Student: The target is an ATPase from Cytophagales: MKTKLYEIPGKLEGYYYPENNLIIDHWTNLSVTFEEWKSTIYDIGILDFAAKNQVKFWITDSSEATGVFKSEIQEFRESTSSHDMAKSGIQQYFTVLPKNSSISKLSLRTTSKAYSGRGAMLSHAVETMEEAMEMIRQ
The starting design is a nanobody, numbered like the target straight along its chain: QVQLQESGGGLVQAGGSLRLSCAASGSTFPINRAGWYRQAPGKQREFVAISVGDFINYAGSVKGRFTISRDNAKNTVYLQMNSLEPEDTAVYYCNVNIQGTLYWGQGTQVTVSA

The predicted pose of the binder on its target:
């Protein structure tokens, strides 16, 4: 059974899958303000939640997304969120790359690499949700 | 079909208290995630409180003054708001997850006078 944790209508849906120790963010439009991103996802204490519930896997699914994250969001993710995610006990982080934009694909690959630099957490940039799910099952 | 009924808002003097309620009807399934958000005029909607299972968290500006709770028998979520300040003036929205769908209330006005 999944729990929908948060949303930005028309742009983002976030789900928790307790049976899989998994959180998935599904993005359809990356063009949000920093305040909207932070207040919806980060400020609710989602990484403290992940630590308390022993969440092991996180997927940011951008496969069908349009737009690009603003620079402030990218910088905060790379500098702060990636560090906090590694501390939370997440073992593997997955970025499912967008099909529609070379610019967004490049920027998300860069963010994925920043997540890899955070201790023992593994960070993967993949092309499909199926690829991410196969790696989780291993 | 799930419907949310919010109540408990209104006008209150600074230092006062209000209890907001958000009752879910139209489902036999329990609420497993509940949240409160608020929006002041000219501002973006902001997080106030969340409850997911045993996890509870608050925005820093309301921590220690506000308490989120649930009554599972009534499928109702509450926000107890104490020591209210004029800066708490906003429309308050509940949202709840039932079976993987997130439902939003219509909003209730809270106005705190000096």
């Amino acid at each position: 059974m999944k729990t929908k944790l948060y949303e930005i209508p028309g742009k983002l849906e976030g789900y928790y899958y307790p049976e899989n120790n998994l959180i998935i963010d599904h993005w359809t439009n990356l063009s949000v303000t920093f305040e909207e991103w932070k207040s919806t996802i980060y400020d609710i204490g989602i990484l403290d939640f992940a630590a308390k519930n022993q969440v092991k896997f996180w997927i940011t699914d951008s496969s069908e997304a349009t737009g690009v994250f603003k620079s402030e969001i990218q910088e905060f993710r790379e500098s702060t969120s990636s560090h906090d995610m590694a501390k939370s006990g997440i073992q593997q982080y997955f970025t499912v790359l967008p099909k529609n934009s070379s610019i967004s694909k490049l920027s998300l690959r860069t963010t994925s690499k920043a997540y890899s630099g955070r201790g023992a957490m593994l960070s993967h940039a993949v092309e499909t949700m199926e690829e991410a799910m196969e790696m989780i099952r291993q | 079909q799930v419907q949310l009924q919010e109540s408990g808002g209104g006008l209150v003097q600074a230092g006062g208290s209000l209890r907001l309620s958000c009752a879910a009807s139209g489902s036999t399934f329990p609420i497993n995630r509940a949240g409160w958000y608020r929006q002041a005029p000219g501002k973006q909607r902001e997080f106030v409180a969340i409850s997911v299972g045993d996890f509870i968290n608050y925005a820093g500006s309301v921590k220690g003054r506000f308490t989120i709770s649930r009554d599972n028998a009534k499928n109702t979520v509450y926000l107890q708001m104490n020591s209210l300040e004029p800066e708490d003036t906003a429309v308050y929205y509940c949202n709840v997850n039932i079976q993987g769908t997130l439902y939003w209330g219509q909003g209730t006005q809270v106005t705190v006078s000096a």

Tutor: One caution: every structure and every outcome we discuss is a computed prediction taken from modelled interfaces, and no experiment has tested any of it.

Student: Round one changes Phe55 to Ile, in the second CDR loop of the starting design, which is our first incumbent. Is binding to the target diminished in the Phe55 to Ile variant?

Tutor: Yes, it is predicted to be greatly diminished, so the starting design remains the incumbent. In that design, the binder's Phe55 lies against the target's Gly45, Asp48, Phe49 and Lys52, a patch where a loop runs into a helix. With Ile there, the model no longer settles on a binding pose it can trust. Ile is also greasy, but it is smaller and has no aromatic ring, so it probably fills this broad patch less well.

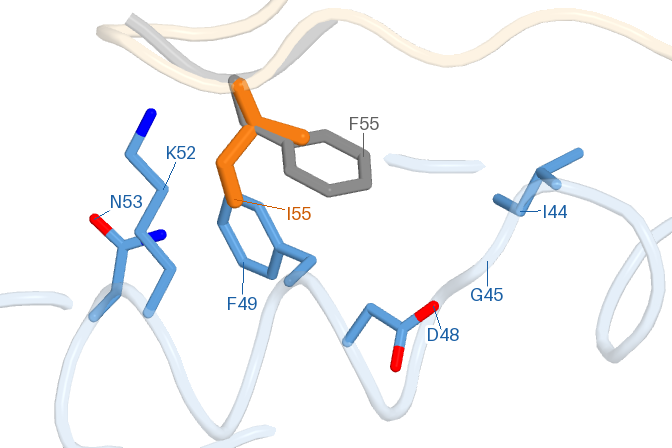
Phe55 to Ile, laid onto the starting design's pose, with the old side chain gray, the new one orange and the target's residues, among them Gly45, Asp48, Phe49 and Lys52, blue. The close-ups each come from a single predicted structure, whose polar contacts are dashed; the description keeps to bonds found in a majority of the models.

Student: The next round changes Leu102 to Tyr, in the third CDR loop. For binding to the target, is the variant an upgrade or a downgrade?

Tutor: A downgrade, and a large one by prediction; the incumbent stands. Leu102 of the binder rests on the target's Lys4, Tyr6 and Glu7, along an edge strand of the site. The Tyr variant gives no dependable pose. Tyr is bulkier than Leu and carries a polar hydroxyl, and a pocket that suits Leu may have no room for it.

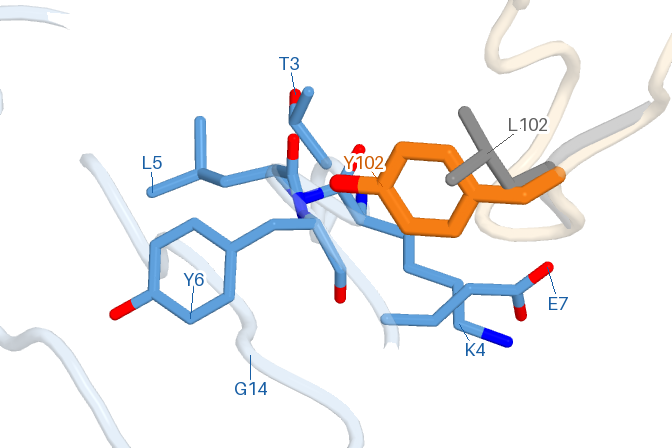
Leu102 to Tyr, laid onto the starting design's pose, beside the target's Lys4, Tyr6 and Glu7.

Student: Staying in the third loop, this round changes Asn97 to Tyr. How is the thermodynamic favourability of binding affected?

Tutor: It is predicted to go down sharply, and the change is dropped. The binder's Asn97 touches the target's Thr3, and its side chain hydrogen-bonds to the backbone of Lys4. With Tyr, the modelled complex loses its definition, so neither contact can be counted on. The likeliest reason is size: Tyr is much larger than Asn and lacks its amide group.

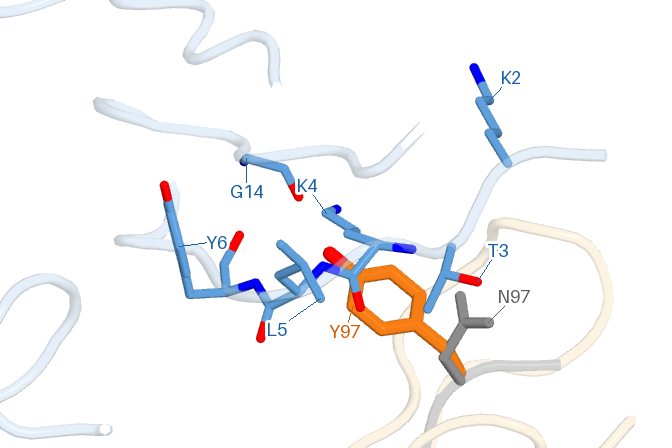
Asn97 to Tyr, laid onto the starting design's pose, near the target's Thr3 and Lys4.

Student: Now the first CDR loop, where Arg33 becomes Gln. Does that improve, impair or maintain binding?

Tutor: It likely impairs it, and by a lot in the prediction, so the incumbent is unchanged. Arg33 of the binder uses its side chain to hydrogen-bond to the backbone of the target's Leu5. Gln could in principle hydrogen-bond too, yet no reliable pose comes out. Gln is shorter than Arg and uncharged but still polar, so it may lose the reach without gaining any grease to set against Leu5.

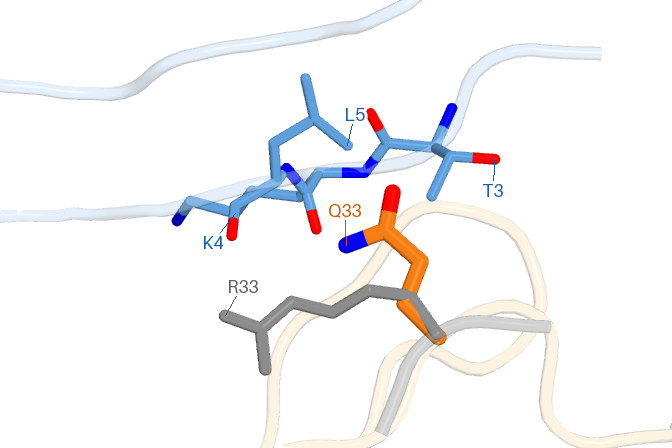
Arg33 to Gln, laid onto the starting design's pose, near the target's Thr3, Lys4 and Leu5.

Student: Val52, in the second loop, is changed to Gln in this round. What's the likely effect?

Tutor: Likely a loss in binding, and a large one, so Val52 stays. In the incumbent it sits against the target's Leu5 and Phe49, both hydrophobic. The Gln variant yields no pose worth trusting. A polar amide is probably a poor partner for two greasy side chains, since it would have to give up water and get little back.

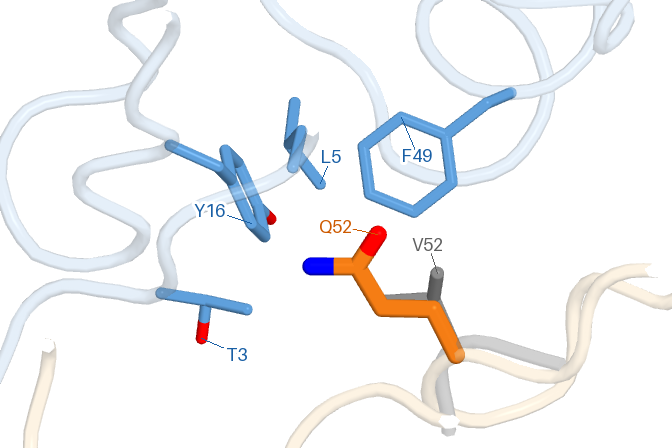
Val52 to Gln, laid onto the starting design's pose, facing the target's Leu5 and Phe49.

Student: Back to the third loop, for Gly100 to Ala. Is binding to the target diminished in this variant?

Tutor: No; it is predicted to be greatly enhanced, and this variant becomes the incumbent. Gly100 of the binder has only fleeting contact with the target's Lys2, Lys4 and Tyr15. Ala100 settles against Lys2. The added methyl group is a plausible source of that contact, but one small contact seems too little to account for so large a gain, and the contacts don't show what else contributes.

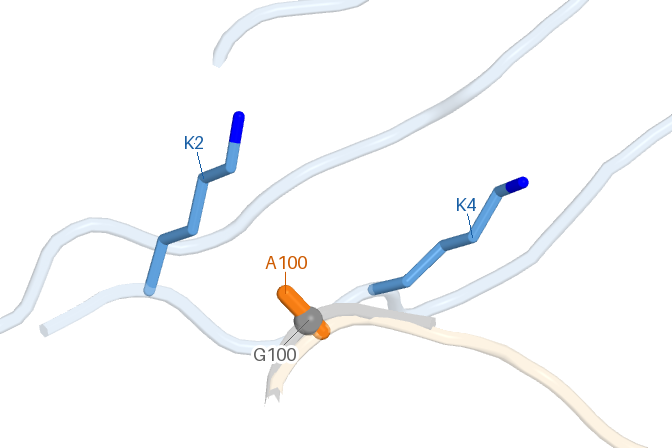
Gly100 to Ala, with the target's Lys2 and Lys4.

Student: With Ala100 in place, Asn97 is changed to Gln. Is that an upgrade or a downgrade for binding?

Tutor: A downgrade, again a large one in the prediction, so Ala100 is carried forward with Asn97 beside it. In this incumbent Asn97 touches both Thr3 and Lys4 of the target and keeps its side-chain hydrogen bond to the Lys4 backbone. Gln has the same amide group on a side chain one carbon longer, and the pose falls apart. That suggests length matters here as well as polarity.

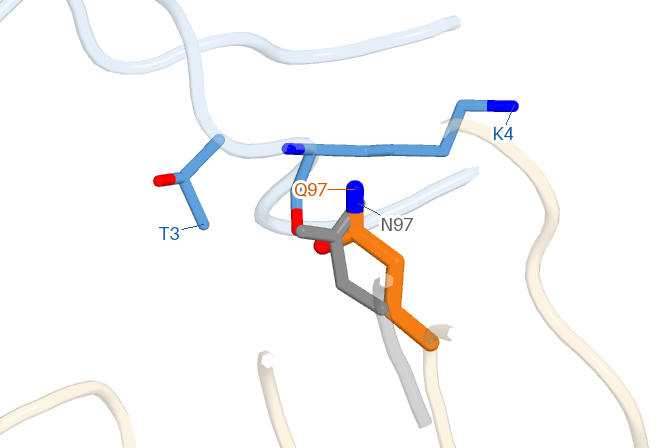
Asn97 to Gln, beside the target's Thr3 and Lys4.

Student: And Asn97 to Asp, which keeps the size but swaps the amide for a negative charge? How is the favourability of binding affected?

Tutor: It is essentially unaffected, according to the model. A tie doesn't displace the incumbent, so Asn97 remains. Asp97 keeps the contacts with the target's Thr3 and Lys4 and the hydrogen bond to the Lys4 backbone, probably because it is nearly the same size and shape as Asn. Elsewhere the binder's Asn32 loses its hydrogen bond to Thr3, and Asn57 no longer rests on Ile44, yet the overall ranking hardly moves.

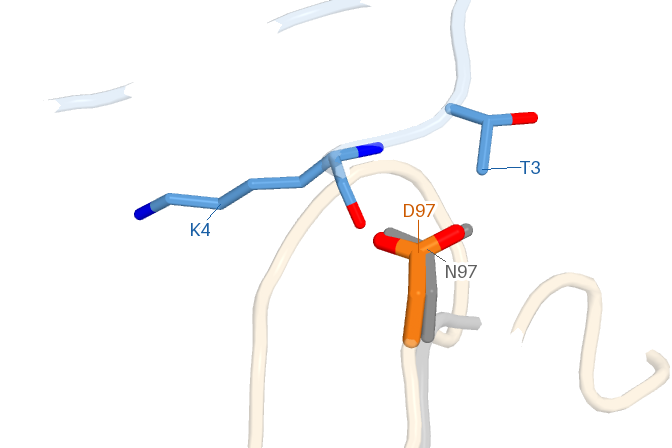
Asn97 to Asp, beside the target's Thr3 and Lys4.

Student: Val52 comes up again, this time changed to Ile. Does it improve, impair or maintain binding?

Tutor: It likely improves it, by a plain margin, and Ile52 joins Ala100 in the incumbent. The binder's residue 52 touches the same two target residues before and after, Leu5 and Phe49. Ile is one carbon larger than Val and just as non-polar, so it can probably cover a little more greasy surface. That also fits the poor showing of Gln at this position.

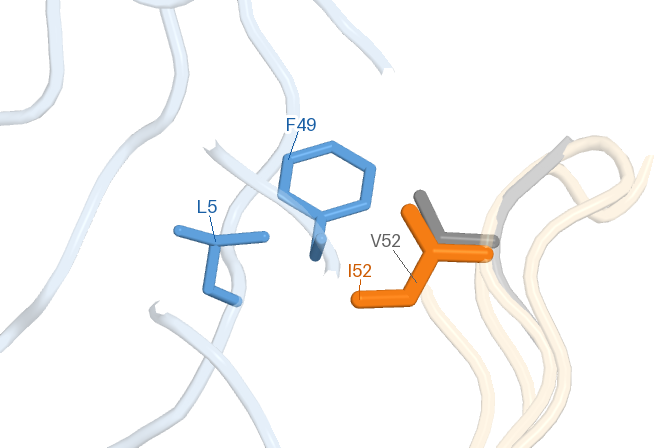
Val52 to Ile, against the target's Leu5 and Phe49.

Student: In this round Arg33 is changed to Asn. What's the likely effect?

Tutor: Likely a loss in binding, plain but not as severe as with Gln, and Arg33 is kept. Its side-chain hydrogen bond to the backbone of the target's Leu5 is replaced by one from Asn33 to the backbone of Lys4. Two neighbouring bonds vanish as well: Asn32 to Thr3, and Asn97 to the Lys4 backbone. Asn is short and polar, so it probably offers Leu5 little, and the one new bond doesn't make up for those lost.

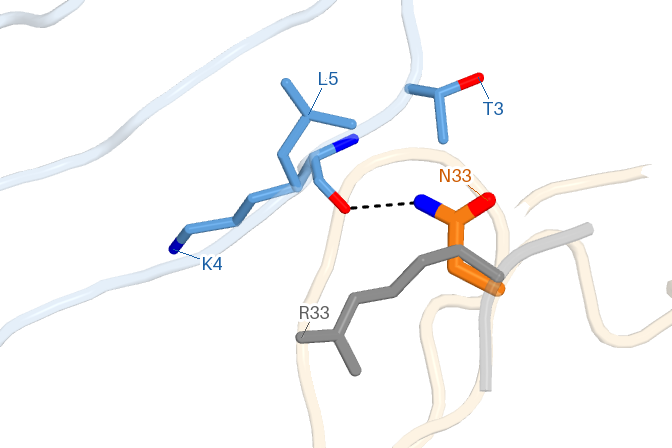
Arg33 to Asn, near the target's Thr3, Lys4 and Leu5.

Student: Phe55 is now changed to Gly. Is binding to the target diminished?

Tutor: Yes, strongly diminished by prediction, and the incumbent holds. Phe55 still covers the target's Gly45, Asp48, Phe49 and Lys52. Gly has no side chain to cover anything, and the model finds no convincing pose. Taken with the Ile result, this suggests the patch needs the bulk of an aromatic ring.

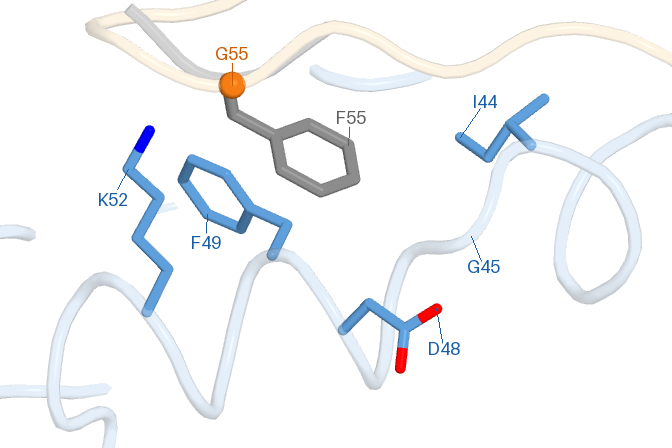
Phe55 to Gly, laid onto the incumbent's pose, at the target's Gly45, Asp48, Phe49 and Lys52.

Student: Also in the second loop, Asn57 is changed to Asp. An upgrade or a downgrade?

Tutor: A downgrade, and a large one in the model; Asn57 stays. The binder's Asn57 rests on the target's Ile44 and uses its side chain to hydrogen-bond to that residue's backbone. Asp57 loses both contacts and puts a negative charge close to the target's Asp48, which is negative too. Repulsion between them is the likely problem. Phe55 also loses its contact with Gly45.

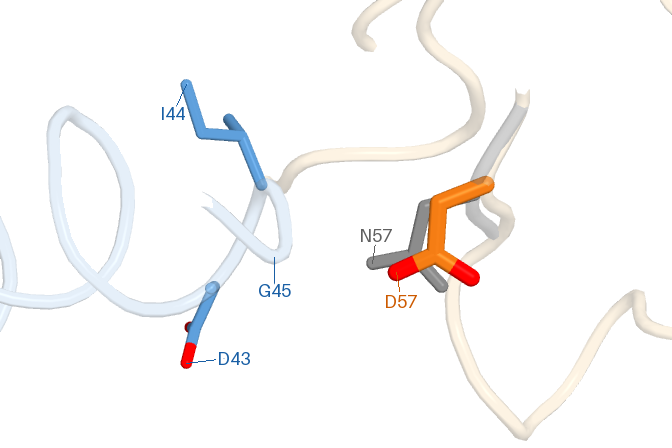
Asn57 to Asp, near the target's Asp43, Ile44 and Gly45.

Student: Asn97 is now changed to Met, which is long and greasy. How is the favourability of binding affected?

Tutor: It is expected to go down steeply, so Asn97 survives again. Met97 still touches the target's Lys4, but the contact with Thr3 and the hydrogen bond to the Lys4 backbone are gone. The losses spread: Asn32 drops its bond to Thr3, Ala100 leaves Lys2, and Leu102 leaves Lys4. Met is longer than Asn and can't replace its polar group, which probably explains the lost bond.

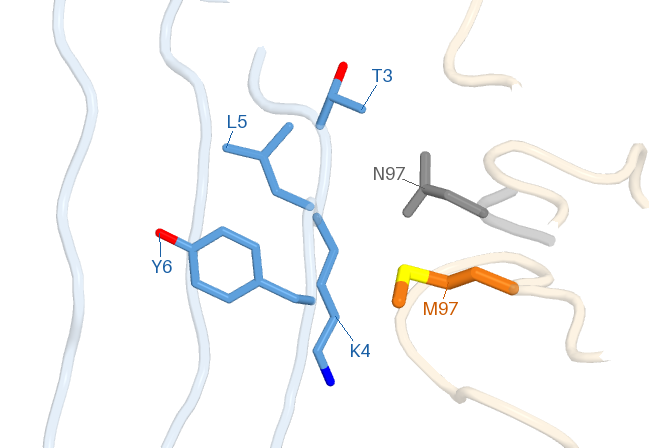
Asn97 to Met, near the target's Thr3, Lys4, Leu5 and Tyr6.

Student: Leu102 to Phe is next: aromatic like Tyr, but without the hydroxyl. Does it improve, impair or maintain binding?

Tutor: It likely impairs it, plainly though less than Tyr did, and Leu102 is retained. Phe102 touches the same target residues as Leu: Lys4, Tyr6 and Glu7. The trouble shows up around it. Asn32 loses its bond to Thr3, Asn97 its bond to the Lys4 backbone, and Phe55 its contact with Gly45, while Ala100 gains a backbone hydrogen bond to Lys4. Perhaps the larger ring fits only by shifting its neighbours.

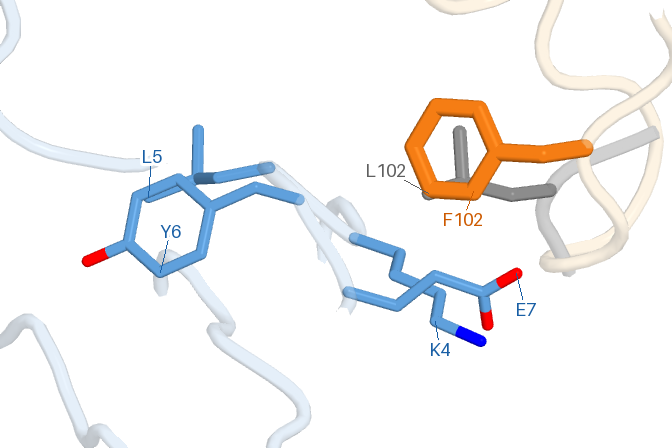
Leu102 to Phe, against the target's Lys4, Tyr6 and Glu7.

Student: Asp54, next to Phe55, is changed to Leu. What's the likely effect?

Tutor: Likely a loss in binding, of plain size, and Asp54 stays. Through its backbone, the binder's Asp54 hydrogen-bonds to the target's Lys52. Leu54 keeps no steady contact with the target at all. Leu also removes a negative charge near a positive lysine, which may be part of the cost.

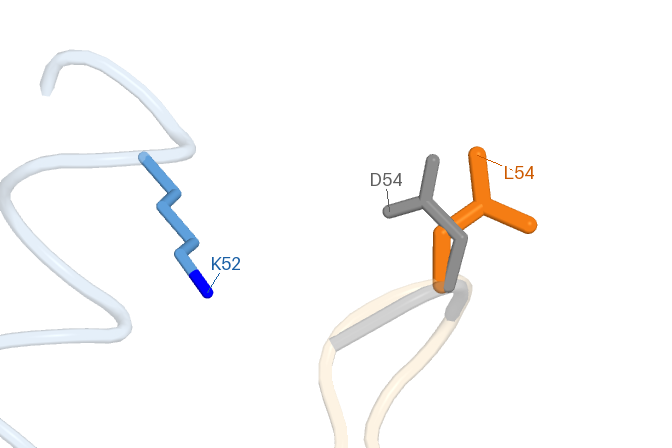
Asp54 to Leu, near the target's Lys52.

Student: Position 100 returns, with Ala changed to Trp. Is binding to the target diminished?

Tutor: Yes, it is predicted to be much diminished, so Ala100 is kept. Trp100 still rests on the target's Lys2, just as Ala does, so the local contact isn't what fails. What disappears is Asn32's bond to Thr3 and Asn97's bond to the Lys4 backbone. A side chain as large as Trp probably crowds this part of the loop.

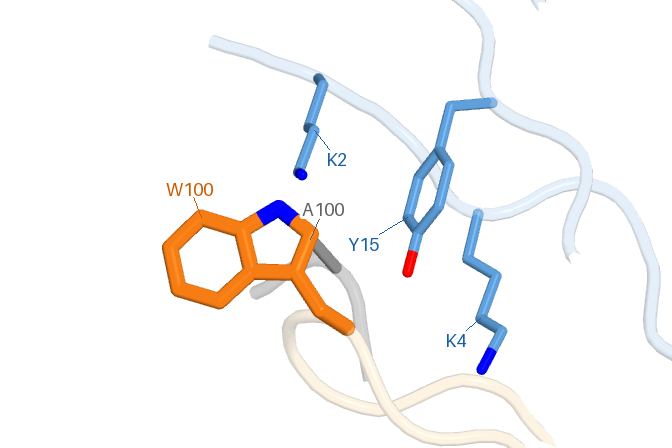
Ala100 to Trp, near the target's Lys2, Lys4 and Tyr15.

Student: Arg33 is now changed to Met. An upgrade or a downgrade?

Tutor: An upgrade, by a plain predicted margin, and Met33 enters the incumbent alongside Ala100 and Ile52. Arg33's hydrogen bond to the Leu5 backbone is given up, and Met33 instead lies against Leu5 itself. Meeting a greasy residue with a greasy one is the likely benefit, and it fits the failures of polar Gln and Asn here. The binder's Asn57 also gains a side-chain hydrogen bond to the backbone of the target's Asp43, which may help.

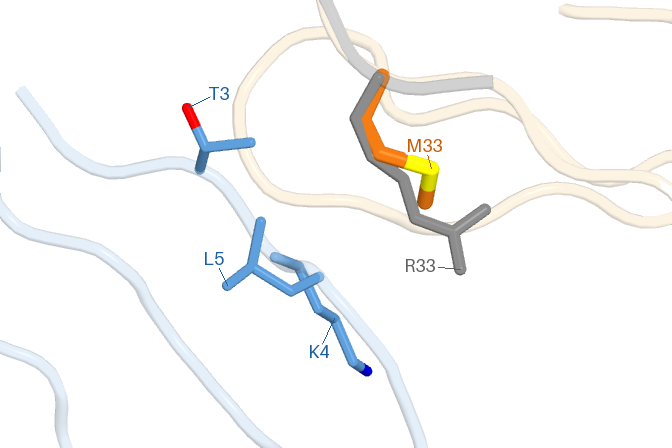
Arg33 to Met, near the target's Thr3, Lys4 and Leu5.

Student: This round changes Leu102 to Trp. How is the favourability of binding affected?

Tutor: It goes down, and far down by prediction; the incumbent keeps Leu102. Its contacts with the target's Lys4, Tyr6 and Glu7 can't be recovered, because the Trp variant has no pose to rely on. Trp is the largest side chain of all, and all three aromatics do worse than Leu here, so excess bulk is the likely common fault.

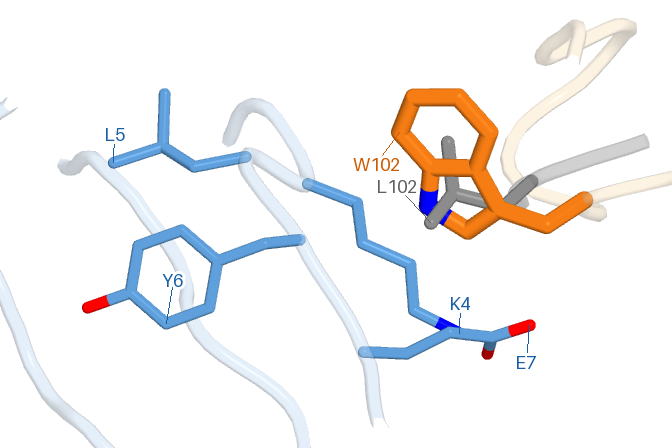
Leu102 to Trp, near the target's Lys4, Leu5, Tyr6 and Glu7.

Student: Which design stands at the end, then?

Tutor: The one with Gly100 to Ala, Val52 to Ile and Arg33 to Met. It is predicted to bind far better than the starting design, and its modelled interface is a confident one. Its sequence is: QVQLQESGGGLVQAGGSLRLSCAASGSTFPINMAGWYRQAPGKQREFVAISIGDFINYAGSVKGRFTISRDNAKNTVYLQMNSLEPEDTAVYYCNVNIQATLYWGQGTQVTVSA

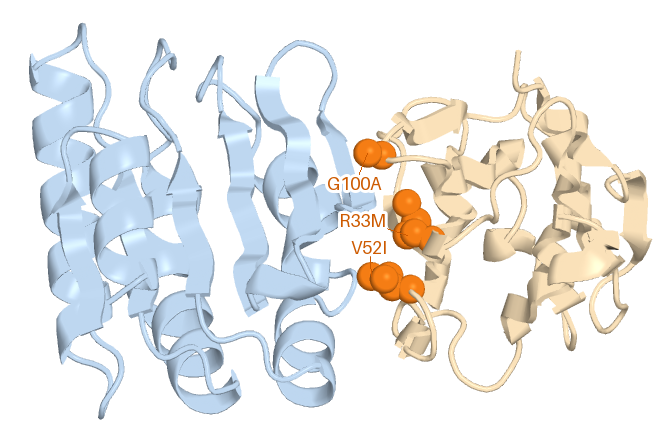
The whole final complex, with the target pale blue, the binder pale orange and the side chains that differ from the start shown as orange spheres.

Student: So what does this target want from a binder?

Tutor: The predictions favor a greasy centre with precise polar contacts around it. At the centre, position 52 wants a branched, non-polar side chain against the target's Leu5 and Phe49, with Ile ahead of Val. Position 33 wants a long non-polar one on Leu5; Met beats Arg, and Gln and Asn both fall short. Position 55 wants Phe over Gly45, Asp48, Phe49 and Lys52, since neither Ile nor Gly can stand in for it.

Student: And around that centre?

Tutor: Position 97 wants a short polar side chain to reach the Lys4 backbone. Asn and Asp come out about equal, while Gln, Met and Tyr are all much worse. Position 57 favors neutral Asn over Asp, because the target's Asp48 is close by. Position 54 favors Asp over Leu, near Lys52. Position 102 favors Leu over any of the aromatics, and position 100 favors Ala, with Gly and Trp both well behind, though the contacts only partly explain why.

Student: What should a designer avoid?

Tutor: Polar groups facing Leu5 and Phe49, extra negative charge beside Asp48, and oversized side chains in the third loop, where crowding tends to cost the hydrogen bonds to Thr3 and Lys4. The binder's Asn32, Phe47, Ile50 and Trp104 also touch the target in the final model, but no change was tried at any of them, so their importance remains an open question.